# Reshaping a minibinder for a histidine kinase domain protein

The target is a signal transduction histidine kinase dimerisation/phosphoacceptor domain-containing protein from the Bacteroidota/Chlorobiota group.

Target sequence: MDVQTASELKQALARVRGLLSRIHHDVNNPLSVLSGNVELLQELVSVLGMEEELREPLADMLEAVQGLGDSIDRLMVVRGMLSELESKVD

Starting binder: MIEDIKELIERLKRLRAYFLRIFEFFKENADDSDDEDESEKLELVAEFVKASIDDADEIIEELEEALEEMEDAEDFLEDDDD

Here is the predicted structure of the unmutated complex.
Amino acid sequence: MDVQTASELKQALARVRGLLSRIHHDVNNPLSVLSGNVELLQELVSVLGMEEELREPLADMLEAVQGLGDSIDRLMVVRGMLSELESKVD
Amino acid sequence: MIEDIKELIERLKRLRAYFLRIFEFFKENADDSDDEDESEKLELVAEFVKASIDDADEIIEELEEALEEMEDAEDFLEDDDD
């Protein structure tokens, strides 16, 4: 691999890693807030005495929140892999 | 990676759909209530749920913009089989 091609590959990897870092930085906090809103909604439903009517959709919403967290975690694993690849490209 | 971003968007859209059904539930119960104080409390919960829908929509928009940037970057990596 010549020097120009290696430099271009390293720049492309850094660009993709940067986009993943931006997703983590810009999206992770709002998703955490949304997760807290689901938990608060559960408390409101309990106080209002409506647990029986809404138990199933609320349980599904909590599972969806967990799935969102898992998806973010997978993206961060890929970011780590890109960082390792960048260190190997000269 | 692009598939992971698409999956994240789809999961968030499903969560949004649950919020929307919960919003409709509270709106219907508020409209059906004969007790004005009860109706006002149910409306406030509906408004909280509506705000969560708006928050989800903003996150979806941010993710869709990031997806476009990732798809543009794919040309240089030429790797879409993962």

All structures here are predicted, and every change in binding is a model's judgment of the interface, not a measurement.

## Along the second helix

The first design makes the swap A66I, and predicted affinity increases. In the binder's second helix, Ala66 touches only target Ile23, whereas isoleucine also reaches Leu19 and Arg22. The larger, branched side chain probably fills spare room on this mostly hydrophobic patch. Binder Glu62 and Glu65 also gain salt bridges to target Arg22. This design becomes the parent, the best so far, on which further swaps are made.

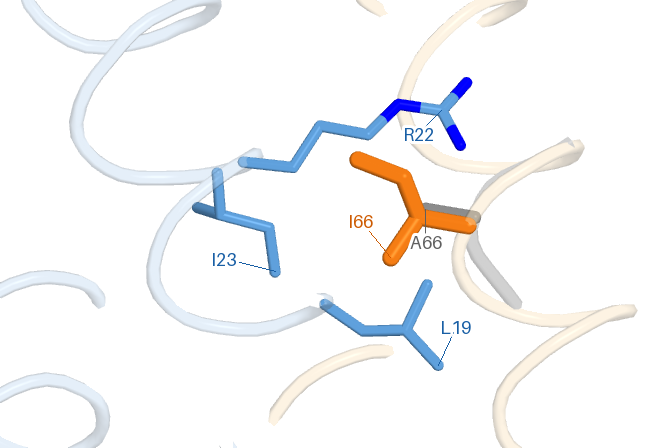
A66I beside target Leu19, Arg22 and Ile23, with the old side chain in gray, the new one in orange and target residues in blue. In every panel, a dashed line is a polar contact in that particular model; the text goes by what most predictions agree on, which may be fewer bonds.

S52N, further back along that helix, is predicted to be tolerated. Asparagine keeps the serine's hydrogen bond to target Asn37 and adds contact with Leu34, but brings no clear benefit, so Ser52 stays.

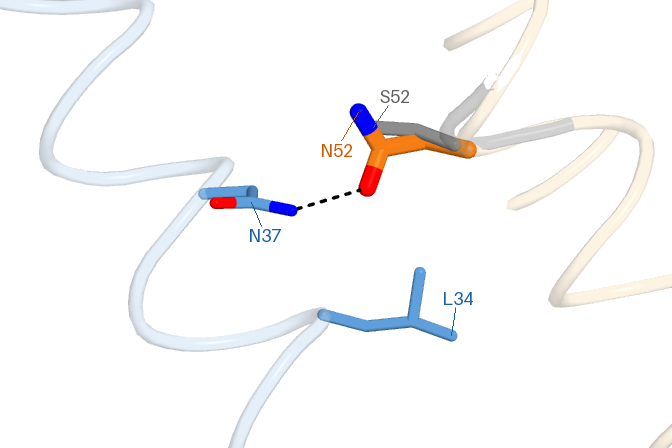
S52N with target Leu34 and Asn37.

## The first helix and its surroundings

Combining M1L, D4E and F26L gives a design expected to be a much weaker binder. At the N-terminus, leucine keeps target Leu20 but loses the methionine's contacts with Val16 and Val78. Glu4 preserves the salt bridge to target Arg74. At the helix's far end, Phe26 lies against target Val45, Leu48, Met50 and Leu54, while leucine only grazes Leu48 and Met50. Hydrophobic coverage thins at both ends, though no single swap can be blamed.

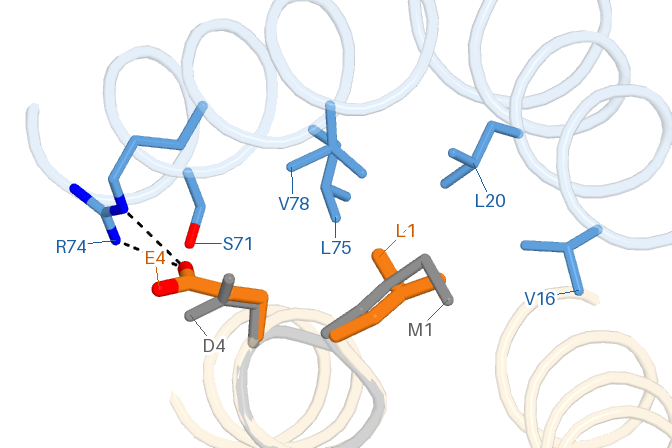
M1L and D4E with target Val16, Leu20, Ser71, Arg74, Leu75 and Val78.

With Y18V, E69Y and D72Q, the design ranks far worse than the parent. Val18 still meets target Pro57, Asp60 and Met61, but cannot make the tyrosine's hydrogen bond to Asp60. On the second helix, Tyr69 keeps target Leu19 and gives up the salt bridge to Arg22, while Gln72 loses a faint contact with Arg15. Several hydrophobic contacts elsewhere also disappear, so the cause remains uncertain.

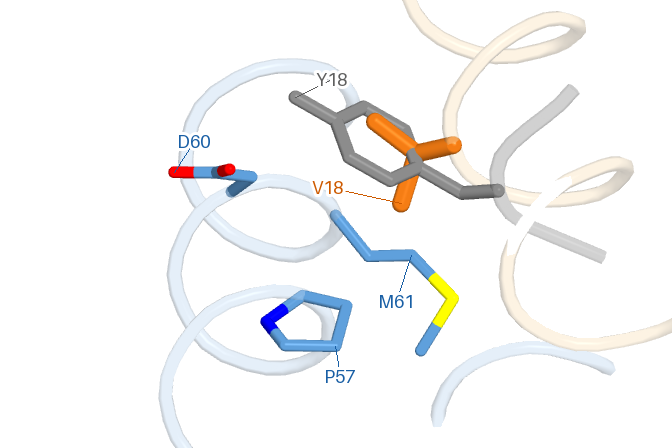
Y18V with target Pro57, Asp60 and Met61.

R14L leaves predicted affinity essentially unchanged. Neither side chain touches the target consistently, so the added hydrophobic surface has nothing to rest against. The parent keeps Arg14.

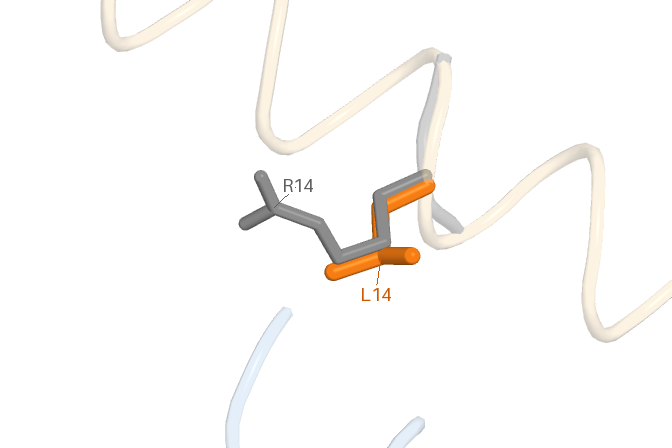
R14L, with no target residue near enough to be drawn.

The design carrying I5Q, R11N and S39V ranks level with the parent. Gln5 loosens the isoleucine's contact with target Ile23 and Leu75, Asn11 keeps Leu68 but leaves Gly67, and position 39 makes no lasting contact either way. These positions seem to have some latitude, but none of the swaps is kept.

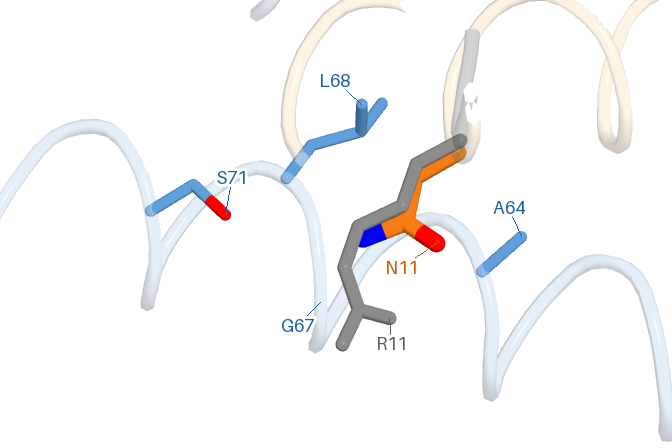
R11N with target Ala64, Gly67, Leu68 and Ser71.

## Hydrophobic contacts and their edges

F26S, V45Y and M70F together make the design far less likely to bind, by the model. In the parent, Phe26 covers the target patch around Met50, binder Val45 meets target Leu44, and Met70 lies across target Val16, Leu19 and Leu20. The variant cannot be placed reliably, so its contacts are unknown. Stripping one hydrophobic side chain while enlarging two others may spoil the fit.

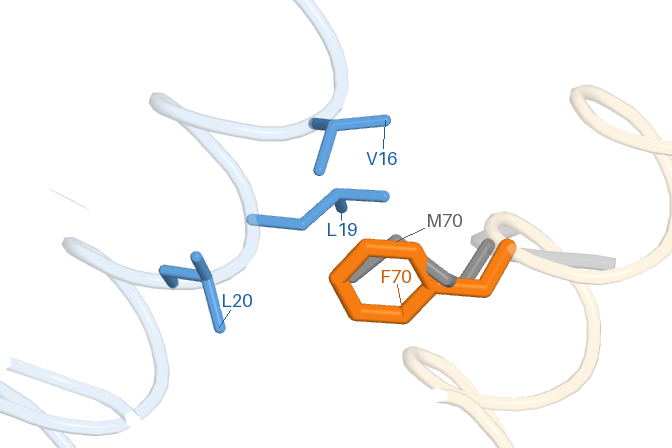
M70F with target Val16, Leu19 and Leu20.

Predicted affinity holds steady with E69D. Although shorter, aspartate retains both the contact with target Leu19 and the salt bridge to Arg22. Glu69 remains in the parent.

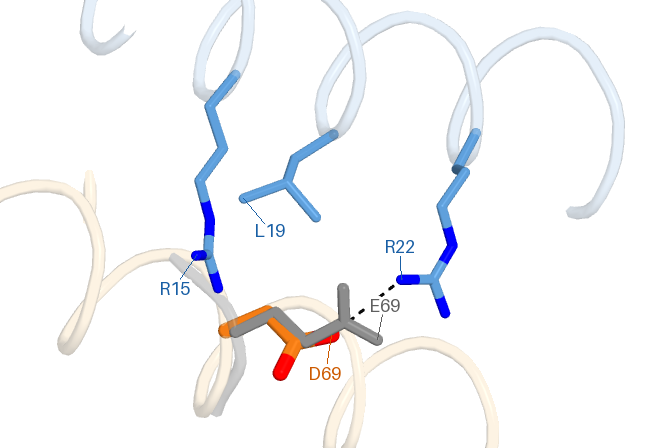
E69D with target Arg15, Leu19 and Arg22.

L15A is predicted to be damaging. Leu15, midway along the first helix, rests on target Met61 and Val65, which alanine can only brush. Binder Tyr18 also loses its hydrogen bond to target Asp60. As a lone swap, this suggests that the leucine's hydrophobic bulk helps fill the middle of the interface.

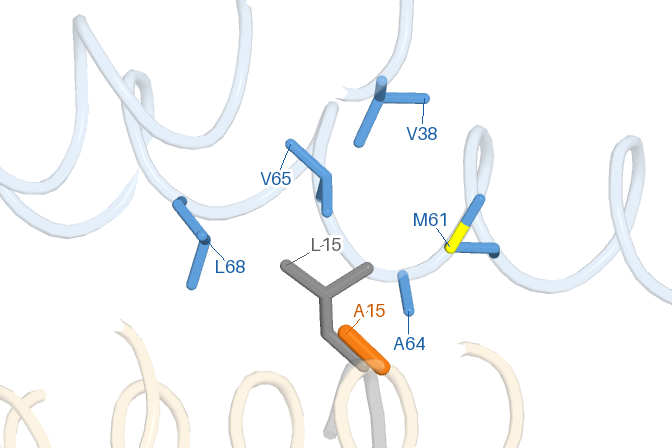
L15A with target Val38, Met61, Ala64, Val65 and Leu68.

When L12F, L15Y and F48I are combined, predicted affinity decreases sharply. Phe12 adds target Val27 to the leucine's Leu31 and Leu68, and Tyr15 spreads to Leu34, Val38 and Leu68. However, Ile48 scarcely reaches the surface that Phe48 covers, formed by target Asn37, Leu40, Leu41 and Leu44. Binder Leu8 also loses target Leu68 and Ser71. The new rings may crowd the interface, the lost ring may be missed, or both. Touching more residues does not guarantee a better fit.

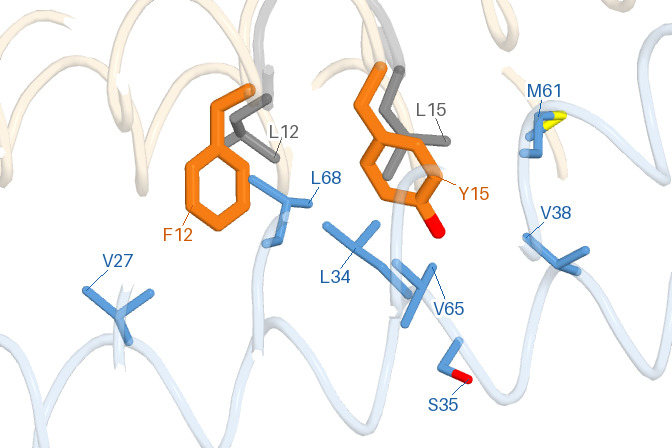
L15Y and L12F with target Val27, Leu34, Ser35, Val38, Met61, Val65 and Leu68.

## The two ends and the first helix

D4Y ranks about the same as the parent. Tyrosine stays against target Leu75 and trades the salt bridge to Arg74 for a hydrogen bond to the backbone of Ser71. Binder Glu7 loses its bridge to that arginine too, while Arg11 gains hydrogen bonds to target Gly67 and Ser71. The exchanges may cancel out, and Asp4 stays.

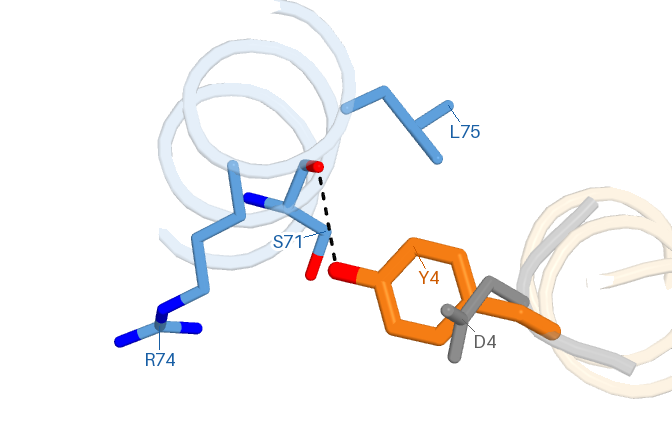
D4Y with target Ser71, Arg74 and Leu75.

Near the C-terminus, L77K is predicted to be tolerated. Leucine touches target Ala12 and lysine finds no regular partner, so that contact appears dispensable. The parent is unchanged.

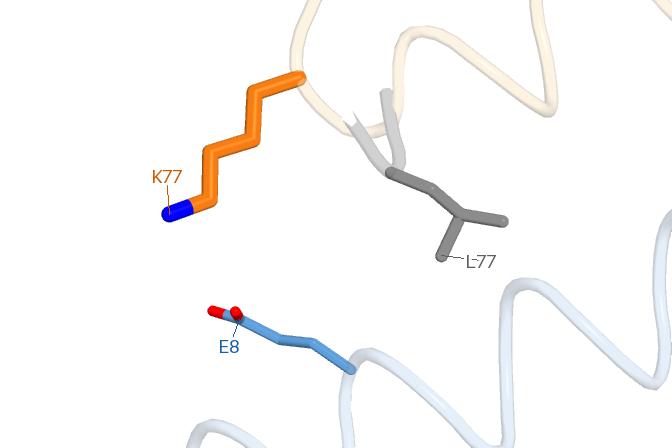
L77K near target Glu8, with the old binder laid onto the new pose.

The design with R11N, Y18D and D80F is expected to be a stronger binder. Asn11 again keeps target Leu68 and leaves Gly67. Asp18 retains the tyrosine's neighbors, target Pro57, Asp60 and Met61, but replaces the hydrogen bond to Asp60 with a normally unfavorable meeting of like charges. Where Asp80 has no stable contact, Phe80 settles against target Thr5, Glu8 and Leu9. Binder Arg14 now reaches target Asp60, and Glu7 hydrogen bonds to target Ser71.

Extending the interface with an aromatic ring is a plausible source of the gain, but no design tests it alone. All three swaps pass into the new parent.

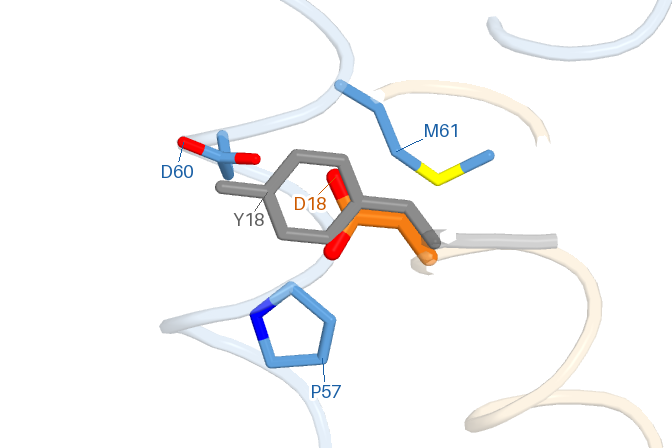
Y18D with target Pro57, Asp60 and Met61.

L8M makes no appreciable difference to predicted affinity. Methionine keeps the leucine's contacts with target Leu68, Ser71 and Ile72, though it misses Leu75. A similarly sized hydrophobic side chain seems adequate here, and Leu8 is retained.

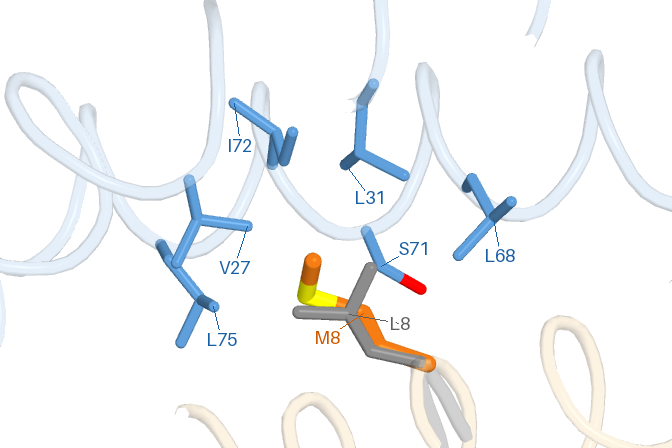
L8M with target Val27, Leu31, Leu68, Ser71, Ile72 and Leu75.

With M1P, D55I and A73G, the design is about as likely to bind as the parent, by the model. Pro1 only skims target Val16 and Leu20, where methionine sits firmly, and Gly73 loses the alanine's contact with target Arg15. Ile55 lies against target Pro30 and Leu34, where aspartate hardly engages. That gain may offset the losses, but the parent stands.

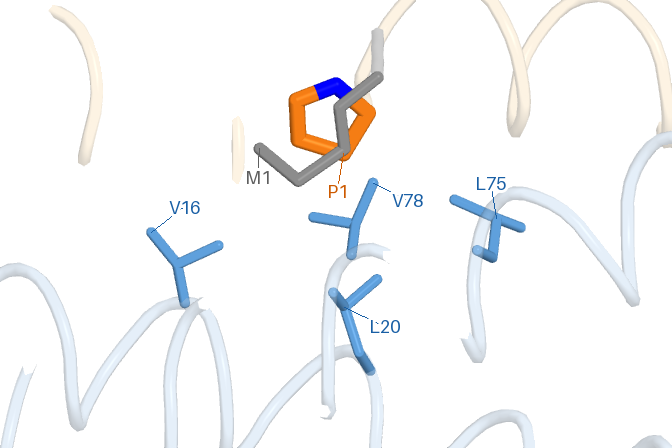
M1P with target Val16, Leu20, Leu75 and Val78.

F25Y, I59L and E69D are jointly predicted to be tolerated, and are not carried forward. Tyr25 preserves the ring's contacts with target Met50, Glu53 and Leu54, and Leu59 adds target Val27 to Pro30 and Leu31. This time Asp69 lacks the salt bridge to target Arg22, which suggests that this bridge is not essential.

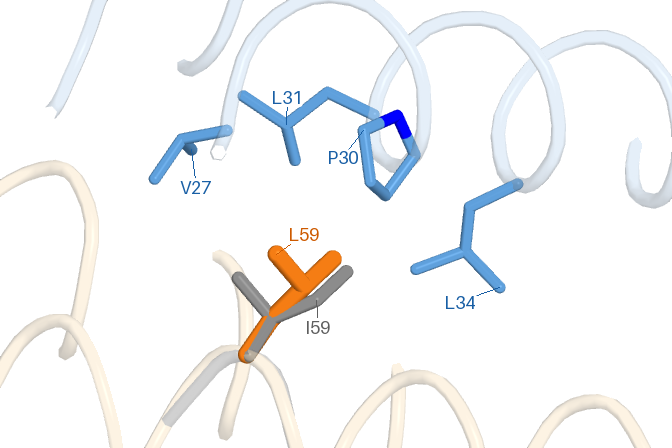
I59L with target Val27, Pro30, Leu31 and Leu34.

M1F ranks far worse than the parent. Phenylalanine keeps target Val16 but exchanges Leu20 for Val78, and distant binder Arg21 loses contact with target Pro57. These modest shifts do not explain so large a drop. Since the proline design is tolerated, the ring's bulk may matter more than the loss of methionine.

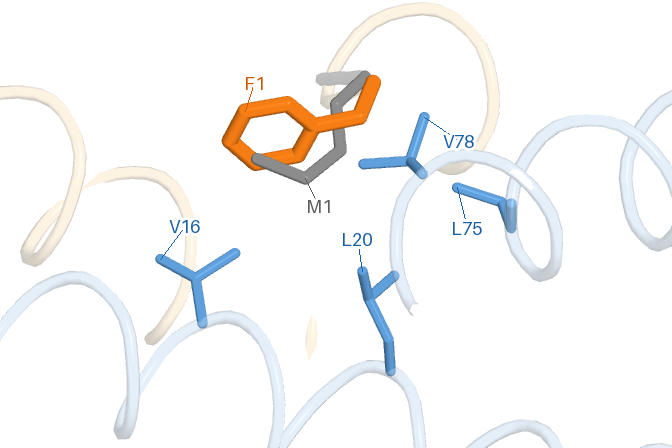
M1F with target Val16, Leu20, Leu75 and Val78.

## The whole interface

The best design carries A66I, R11N, Y18D and D80F. It is expected to be a far stronger binder than the starting design, and its interface is predicted with confidence.

Final binder: MIEDIKELIENLKRLRADFLRIFEFFKENADDSDDEDESEKLELVAEFVKASIDDADEIIEELEEILEEMEDAEDFLEDFDD

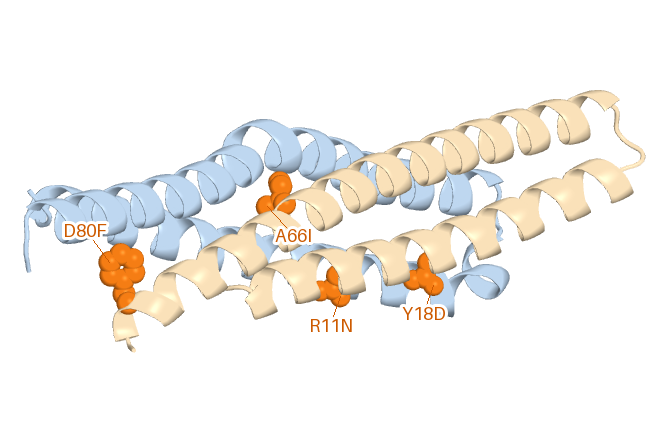
The final complex, with the target in pale blue, the binder in pale orange and side chains that differ from the start as orange spheres.

The predictions favor well-fitted hydrophobic side chains along the target's helices. The clearest cases are isoleucine at binder position 66, against target Leu19, Arg22 and Ile23, and leucine at 15, against target Met61 and Val65. Position 8 accepts leucine or methionine. With less certainty, since the evidence comes from combined swaps, they favor phenylalanine at 26 near target Met50, at 48 near target Leu41 and Leu44, and at 80 near target Leu9.

Acidic binder residues complement target Arg22 and Arg74, although individual salt bridges appear replaceable, and position 18 need not hydrogen bond to target Asp60. The predictions argue against shrinking Leu15 to alanine or putting phenylalanine at position 1. They also advise caution with combinations that remove the rings at 26 or 48 while adding bulk to other hydrophobic contacts.